Editing a nanobody against a 4'-phosphopantetheinyl transferase domain-containing protein

The target, from Bacteroidota: MPLVYECTPFSQCSAAVWEIEEPPEYFEEKLIFNSWEKDYLRNIRHPVRRRSWLASRYLIKILLKTDAFVELLFDINGKPFLGNKKQLVTISHTQQFAAAMIADEYDIGIDVEALQRSVEHVSHKFLSATEKRTLPDAVSNDTLLLYWGAKEVMYKIHGRKRLDFRDHMLVHPFEKAAIGDMSGMITKDGVASPCVMSYIQTPSFSLVMGMRQPTEVLPL

The starting nanobody, numbered sequentially along its chain: QVQLVESVGGLVQPGDSLRLSCAASGPDFDEYFMAWFRQVPGKEREFVSHISFTGTIKYADSVEGRFTISRDSAKRTVYLQMNTLAPEDTAAYYCAAARYILLGKFTASQFTSWGQGTLVTVSS

All structures here are predicted, and every verdict on binding is computed from them rather than measured.

1. Problem: With T to S at position 54, in CDR2, does the binder become less sticky toward the target? Solution: Yes, it is predicted to be less sticky. In the parent sequence, T54 hydrogen-bonds to the target's E6 and rests against I62 on a target helix. Serine keeps the hydroxyl but lacks the methyl group, which may supply useful packing. The variant yields no reliable bound structure to check this against.

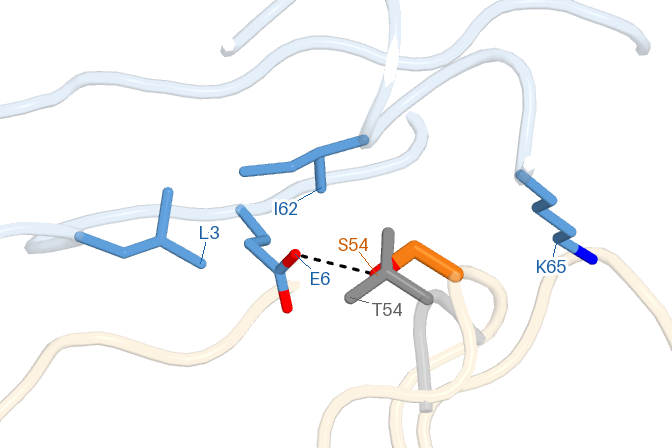
T to S at position 54 near target L3, E6, I62 and K65, with the old side chain gray, the new one orange and target residues blue. These views use one predicted model apiece and draw its polar contacts as dashes; the discussion ignores those that don't recur across predictions.

2. Problem: After I to Y at position 101, in CDR3, does the binder attach better? Solution: No, it is predicted to attach less well. I101 pairs its backbone with that of E6, on a target strand. Tyrosine could in principle do the same, so its bulky ring may be the obstacle, but the model cannot place this variant with confidence.

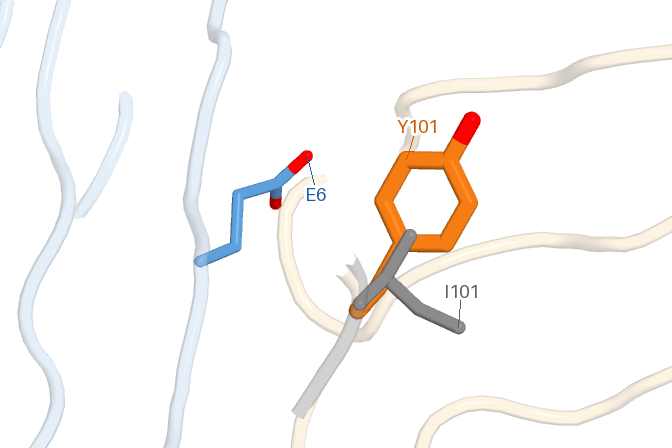
I to Y at position 101, beside target E6.

3. Problem: Would E to Y at position 31, in CDR1, help or hurt the interaction? Solution: It hurts, in the prediction. E31 lies against the target loop at T8 and S11, and its side chain hydrogen-bonds to the backbone of Q12. Tyrosine keeps a backbone bond to T8 and packs against T8, Q12 and C13, but loses the bond to Q12. The new packing apparently cannot replace that polar link.

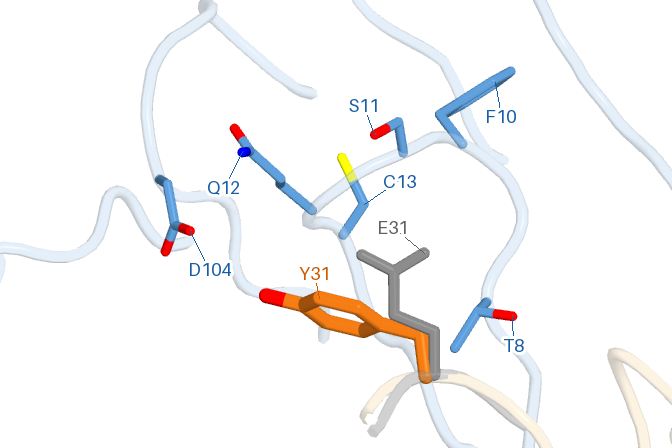
E to Y at position 31, with target T8, S11, Q12 and C13.

4. Problem: Does R to F at position 99, in CDR3, make the binder less sticky? Solution: Yes, its predicted stickiness falls sharply. R99 uses its backbone to hydrogen-bond with both the backbone and the side chain of target T8. With phenylalanine, no trustworthy complex emerges. A rigid, nonpolar ring may be hard to fit beside this polar anchor.

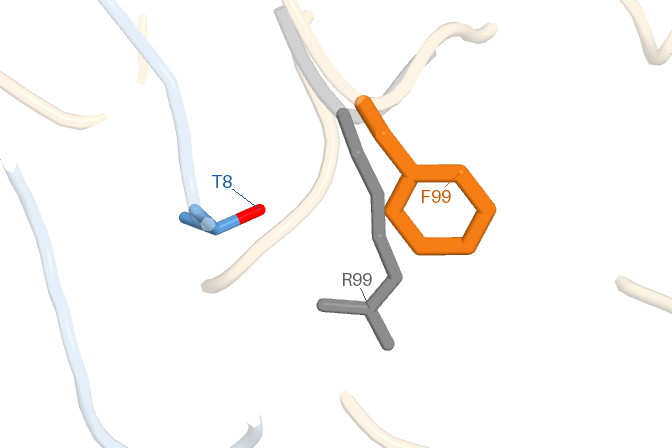
R to F at position 99, beside target T8.

5. Problem: Does the binder attach better after Y to G at position 100, in CDR3? Solution: Yes, modelled attachment improves. Y100 packs against the target's Y5, C7 and I179, whereas glycine only grazes Y5, E6 and C7. Other binder residues gain, however: R99 adds a side-chain bond to the backbone of target T8, and F53 and L103 now touch target E6. Removing the ring probably lets the loop settle against the strand. This edit joins the parent sequence.

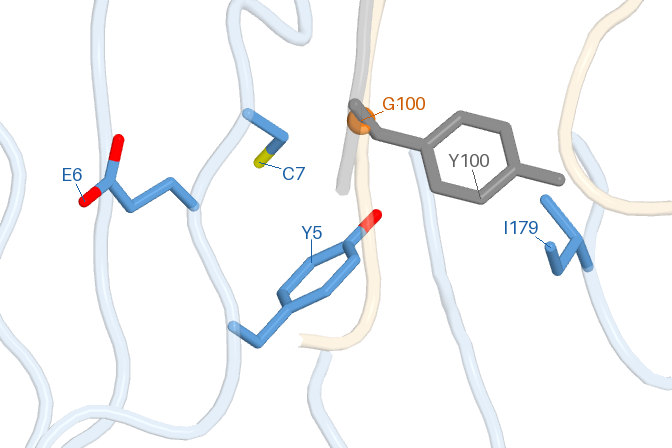
Y to G at position 100, with target Y5, E6, C7 and I179.

6. Problem: Would L to F at position 103, in CDR3, help or hurt? Solution: Neither, really, according to the prediction. L103 pairs backbones with target V4 and packs against L3, V4 and E6. Phenylalanine keeps all this and reaches target Y5, while binder T54 picks up packing with E6. A ring seems to fit without adding much, and the parent sequence keeps leucine.

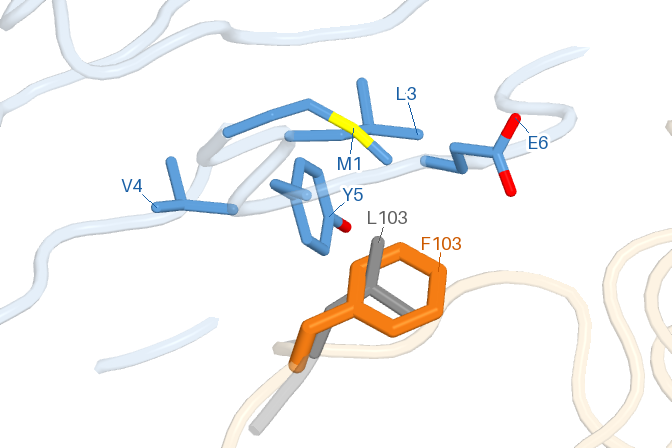
L to F at position 103, along target L3, V4, Y5 and E6.

7. Problem: With F to Y at position 33, in CDR1, is the binder less sticky? Solution: Yes, the model expects a weaker hold. Either ring packs against target E6, and binder T54 even gains contact with target K65, so the contacts do not explain the drop. The added hydroxyl finds no hydrogen-bond partner on the target, and burying it may carry a cost.

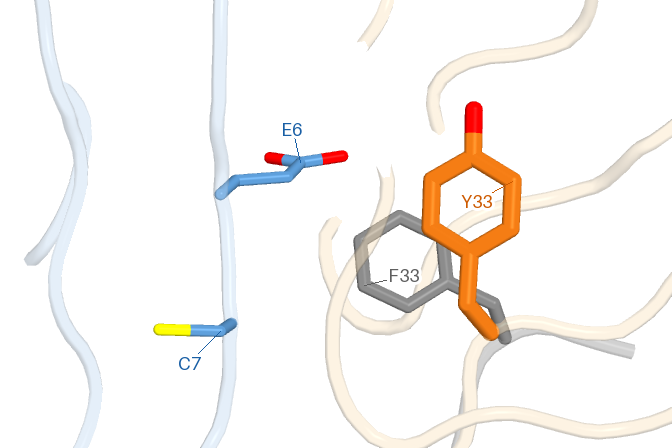
F to Y at position 33, near target E6 and C7.

8. Problem: Does G to I at position 100 make the binder attach better? Solution: No, it is predicted to attach far less well. G100 sits lightly over the target's Y5, E6 and C7, and the isoleucine variant has no dependable bound arrangement. Since glycine also beats tyrosine, this spot likely needs either the room or the backbone flexibility that glycine provides.

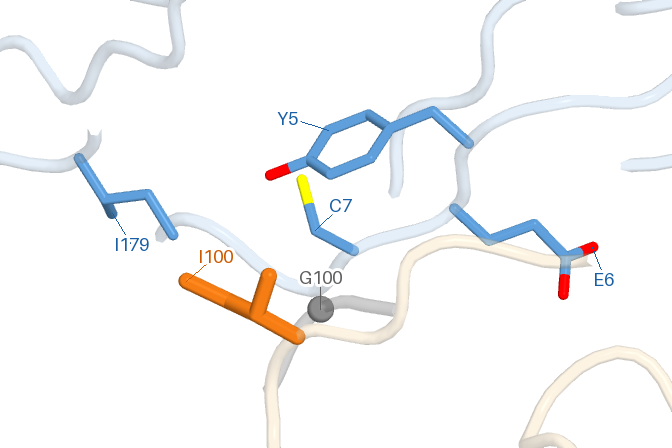
G to I at position 100, with target Y5, E6, C7 and I179.

9. Problem: Would L to Y at position 103 help or hurt? Solution: It helps the computed interaction. Tyrosine keeps leucine's backbone pairing with target V4 and its packing on L3, V4 and E6, and adds a hydrogen bond to E6. Elsewhere, binder T54 gains contact with target K65 and binder F53 loses contact with E6. Phenylalanine makes little difference here, so the hydroxyl is the likely source of the gain. Y103 is carried forward.

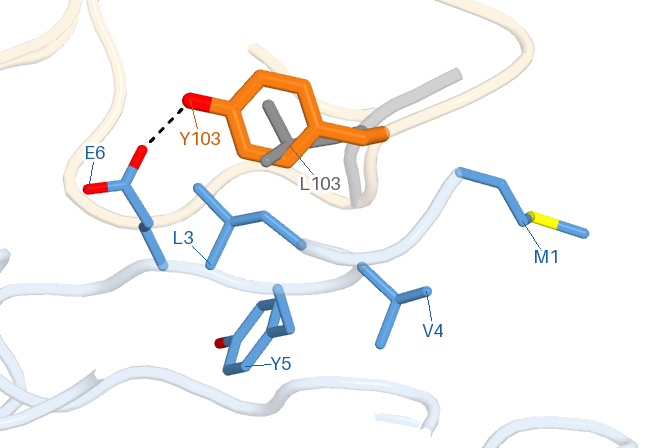
L to Y at position 103, along target L3, V4, Y5 and E6.

10. Problem: With R to T at position 99, does the binder become less sticky? Solution: No, it is predicted to be about equally sticky. In the parent sequence, R99 now bonds to target T8 through its side chain as well as its backbone. Threonine keeps only the backbone bonds, so the arginine's extra links appear not to be essential. With no gain from the edit, R99 stays.

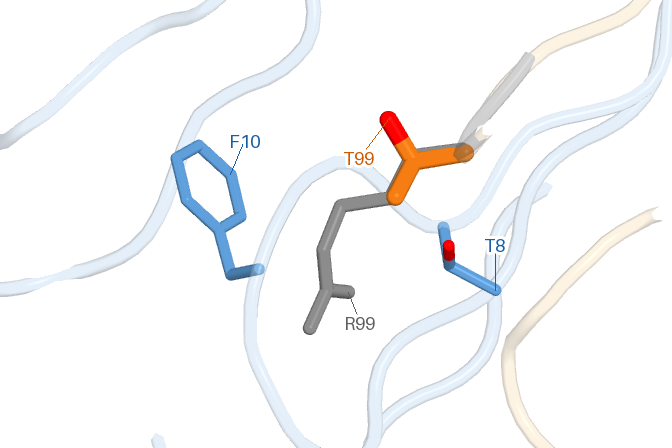
R to T at position 99, near target T8 and F10.

11. Problem: After I to R at position 101, does the binder attach better? Solution: No, predicted attachment is much weaker. The backbone pairing with target E6 survives, but arginine forms no salt bridge with that glutamate. Binder T54 trades contact with target K65 for E6 and I62, binder F53 touches E6, and binder R99 loses its side-chain bond to the T8 backbone. A long, charged side chain may unsettle its neighbours here.

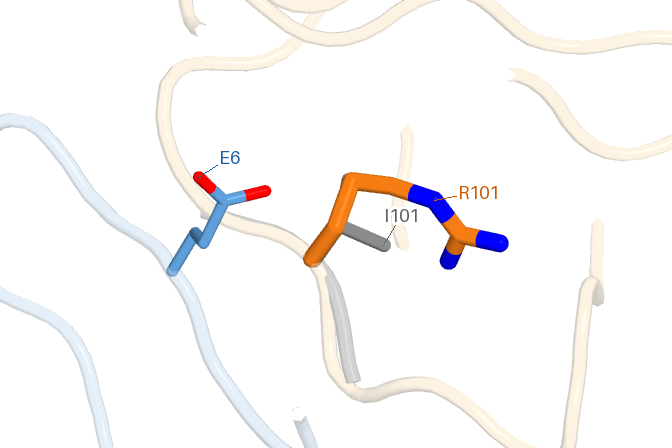
I to R at position 101, beside target E6.

12. Problem: Would I to L at position 101 help or hurt? Solution: Neither, as modelled. Leucine retains the backbone pairing with target E6, while binder F53 gains contact with E6 and binder F33 loses contact with target C7. Taken with tyrosine and arginine, this suggests the position suits a medium-sized aliphatic side chain. The parent sequence keeps I101.

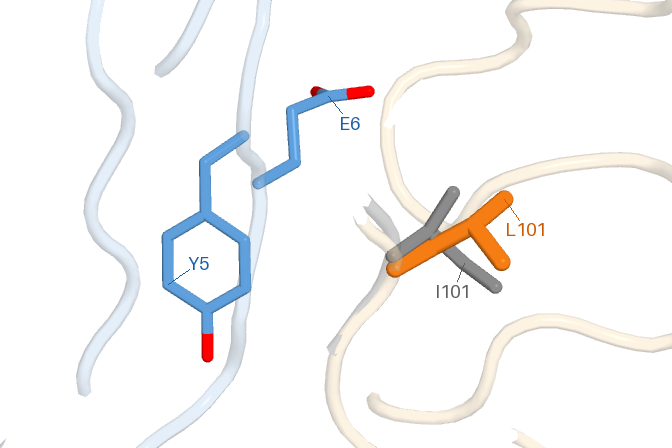
I to L at position 101, near target Y5 and E6.

13. Problem: Does Y to S at position 103 leave the binder less sticky? Solution: Yes, it is predicted to be less sticky. Serine still pairs with and touches target V4, but gives up the packing on L3 and E6 and the hydrogen bond to E6. Binder F33 and T54 also lose contacts, though F53 gains some. A hydroxyl evidently needs the ring's reach to be useful here.

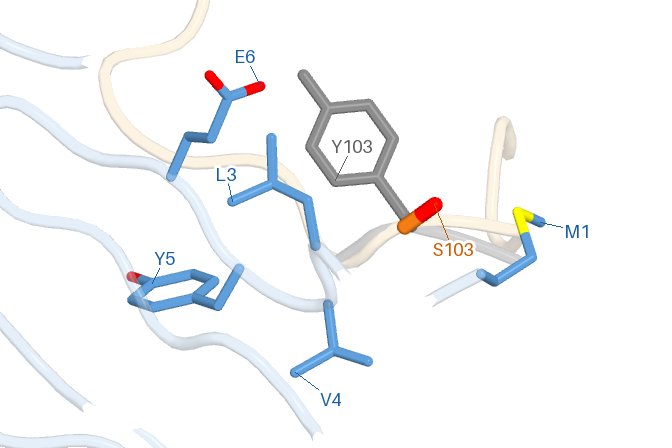
Y to S at position 103, along target L3, V4, Y5 and E6.

14. Problem: Does the binder attach better after R to L at position 99? Solution: No, it is expected to attach less well. Leucine preserves the backbone bonds to target T8 and drops arginine's side-chain bonds. Threonine does the same without penalty, so that loss cannot be the whole story. Leucine's greasy bulk may suit this polar spot poorly.

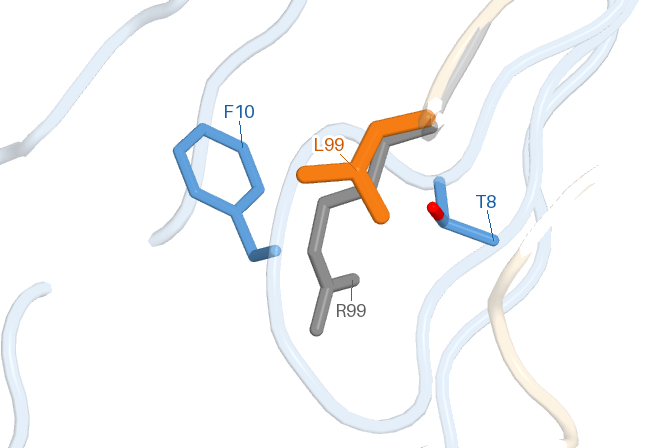
R to L at position 99, near target T8 and F10.

15. Problem: Would R to W at position 99 help or hurt? Solution: It hurts the predicted interaction badly. Tryptophan also keeps only the backbone bonds to target T8. In the binder's CDR2, S52 gains a bond to target E6, and T54 shifts its packing from target K65 to I62. As with phenylalanine, a large ring seems hard to accommodate.

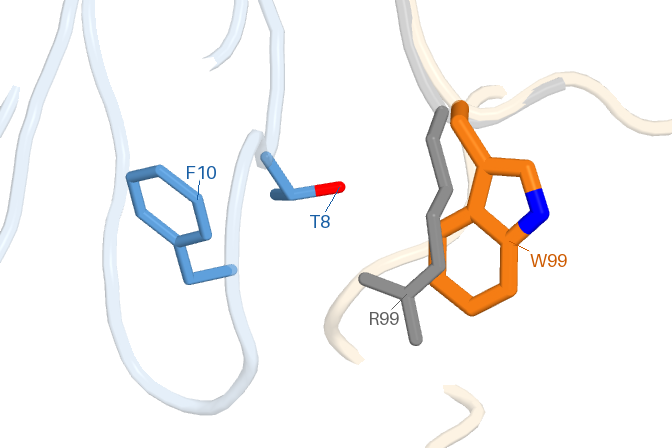
R to W at position 99, near target T8 and F10.

16. Problem: With F to T at position 53, in CDR2, does the binder become less sticky? Solution: No, it is predicted to become stickier. F53 packs against the target's C7, T8 and S14, and its backbone hydrogen-bonds to K65. Threonine keeps only the bond to K65, so the contacts do not account for the gain. Perhaps a small polar group fits this partly polar surface with less strain. T53 enters the parent sequence.

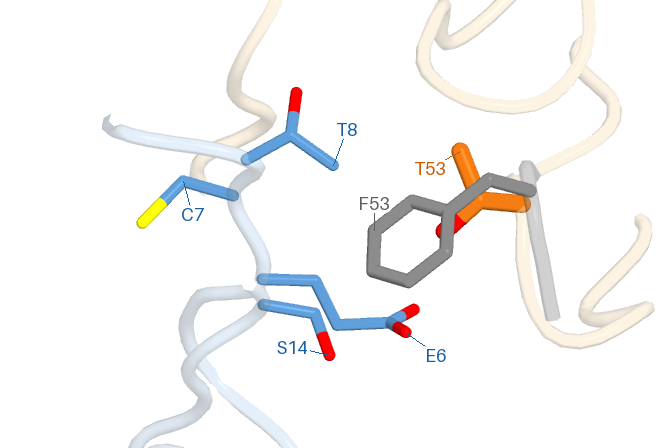
F to T at position 53, with target E6, C7, T8 and S14.

17. Problem: After R to S at position 99, does the binder attach better? Solution: No, computed attachment is weaker. Serine holds the backbone bonds to target T8 and loses the side-chain ones, while binder S52 gains a bond to target E6. Threonine is tolerated with the same T8 contacts, so being small and polar seems insufficient. Its branched shape may steady the loop in a way serine cannot.

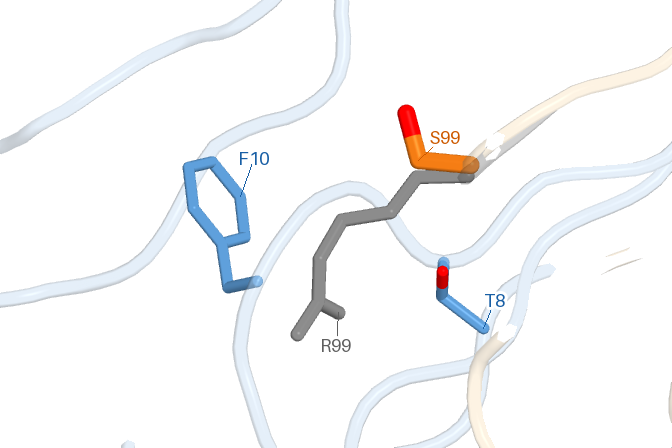
R to S at position 99, near target T8 and F10.

The best design overall combines Y to G at position 100, L to Y at position 103 and F to T at position 53. It is predicted to bind far better than the start, with moderate confidence in the modelled interface.

Its sequence: QVQLVESVGGLVQPGDSLRLSCAASGPDFDEYFMAWFRQVPGKEREFVSHISTTGTIKYADSVEGRFTISRDSAKRTVYLQMNTLAPEDTAAYYCAAARGILYGKFTASQFTSWGQGTLVTVSS

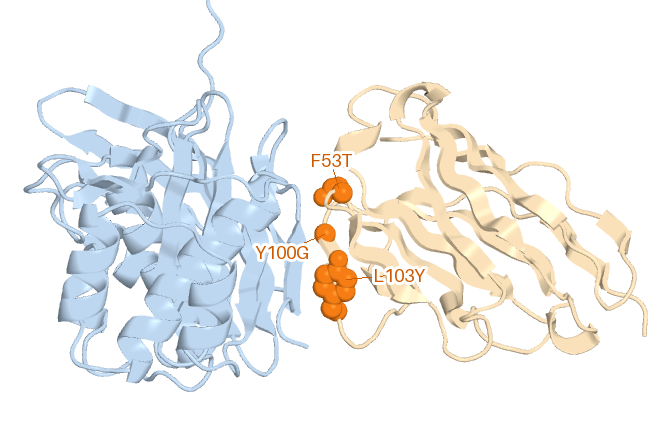
The whole final complex, with the target pale blue, the binder pale orange and the side chains that differ from the start as orange spheres.

Against this target, the predictions favor a CDR3 that runs along the stretch from V4 to T8, with binder positions 99, 101 and 103 pairing backbones with target T8, E6 and V4. They favor arginine or threonine at 99, glycine at 100, isoleucine or leucine at 101, and tyrosine at 103, where it can both pack and hydrogen-bond to target E6. Binder L102, never varied, supplies nonpolar packing against the target's Y5, T202 and F205.

Around that core, the preferred binder residues are E31 for its bond to the target's Q12 backbone, F33 against target E6 and C7, the compact T53 with its backbone bond to target K65, and T54 bonding to target E6. The predictions count against aromatic rings, leucine or serine at 99, bulk at 100, tyrosine or arginine at 101, tyrosine at 31 or 33, and serine at 54 or 103.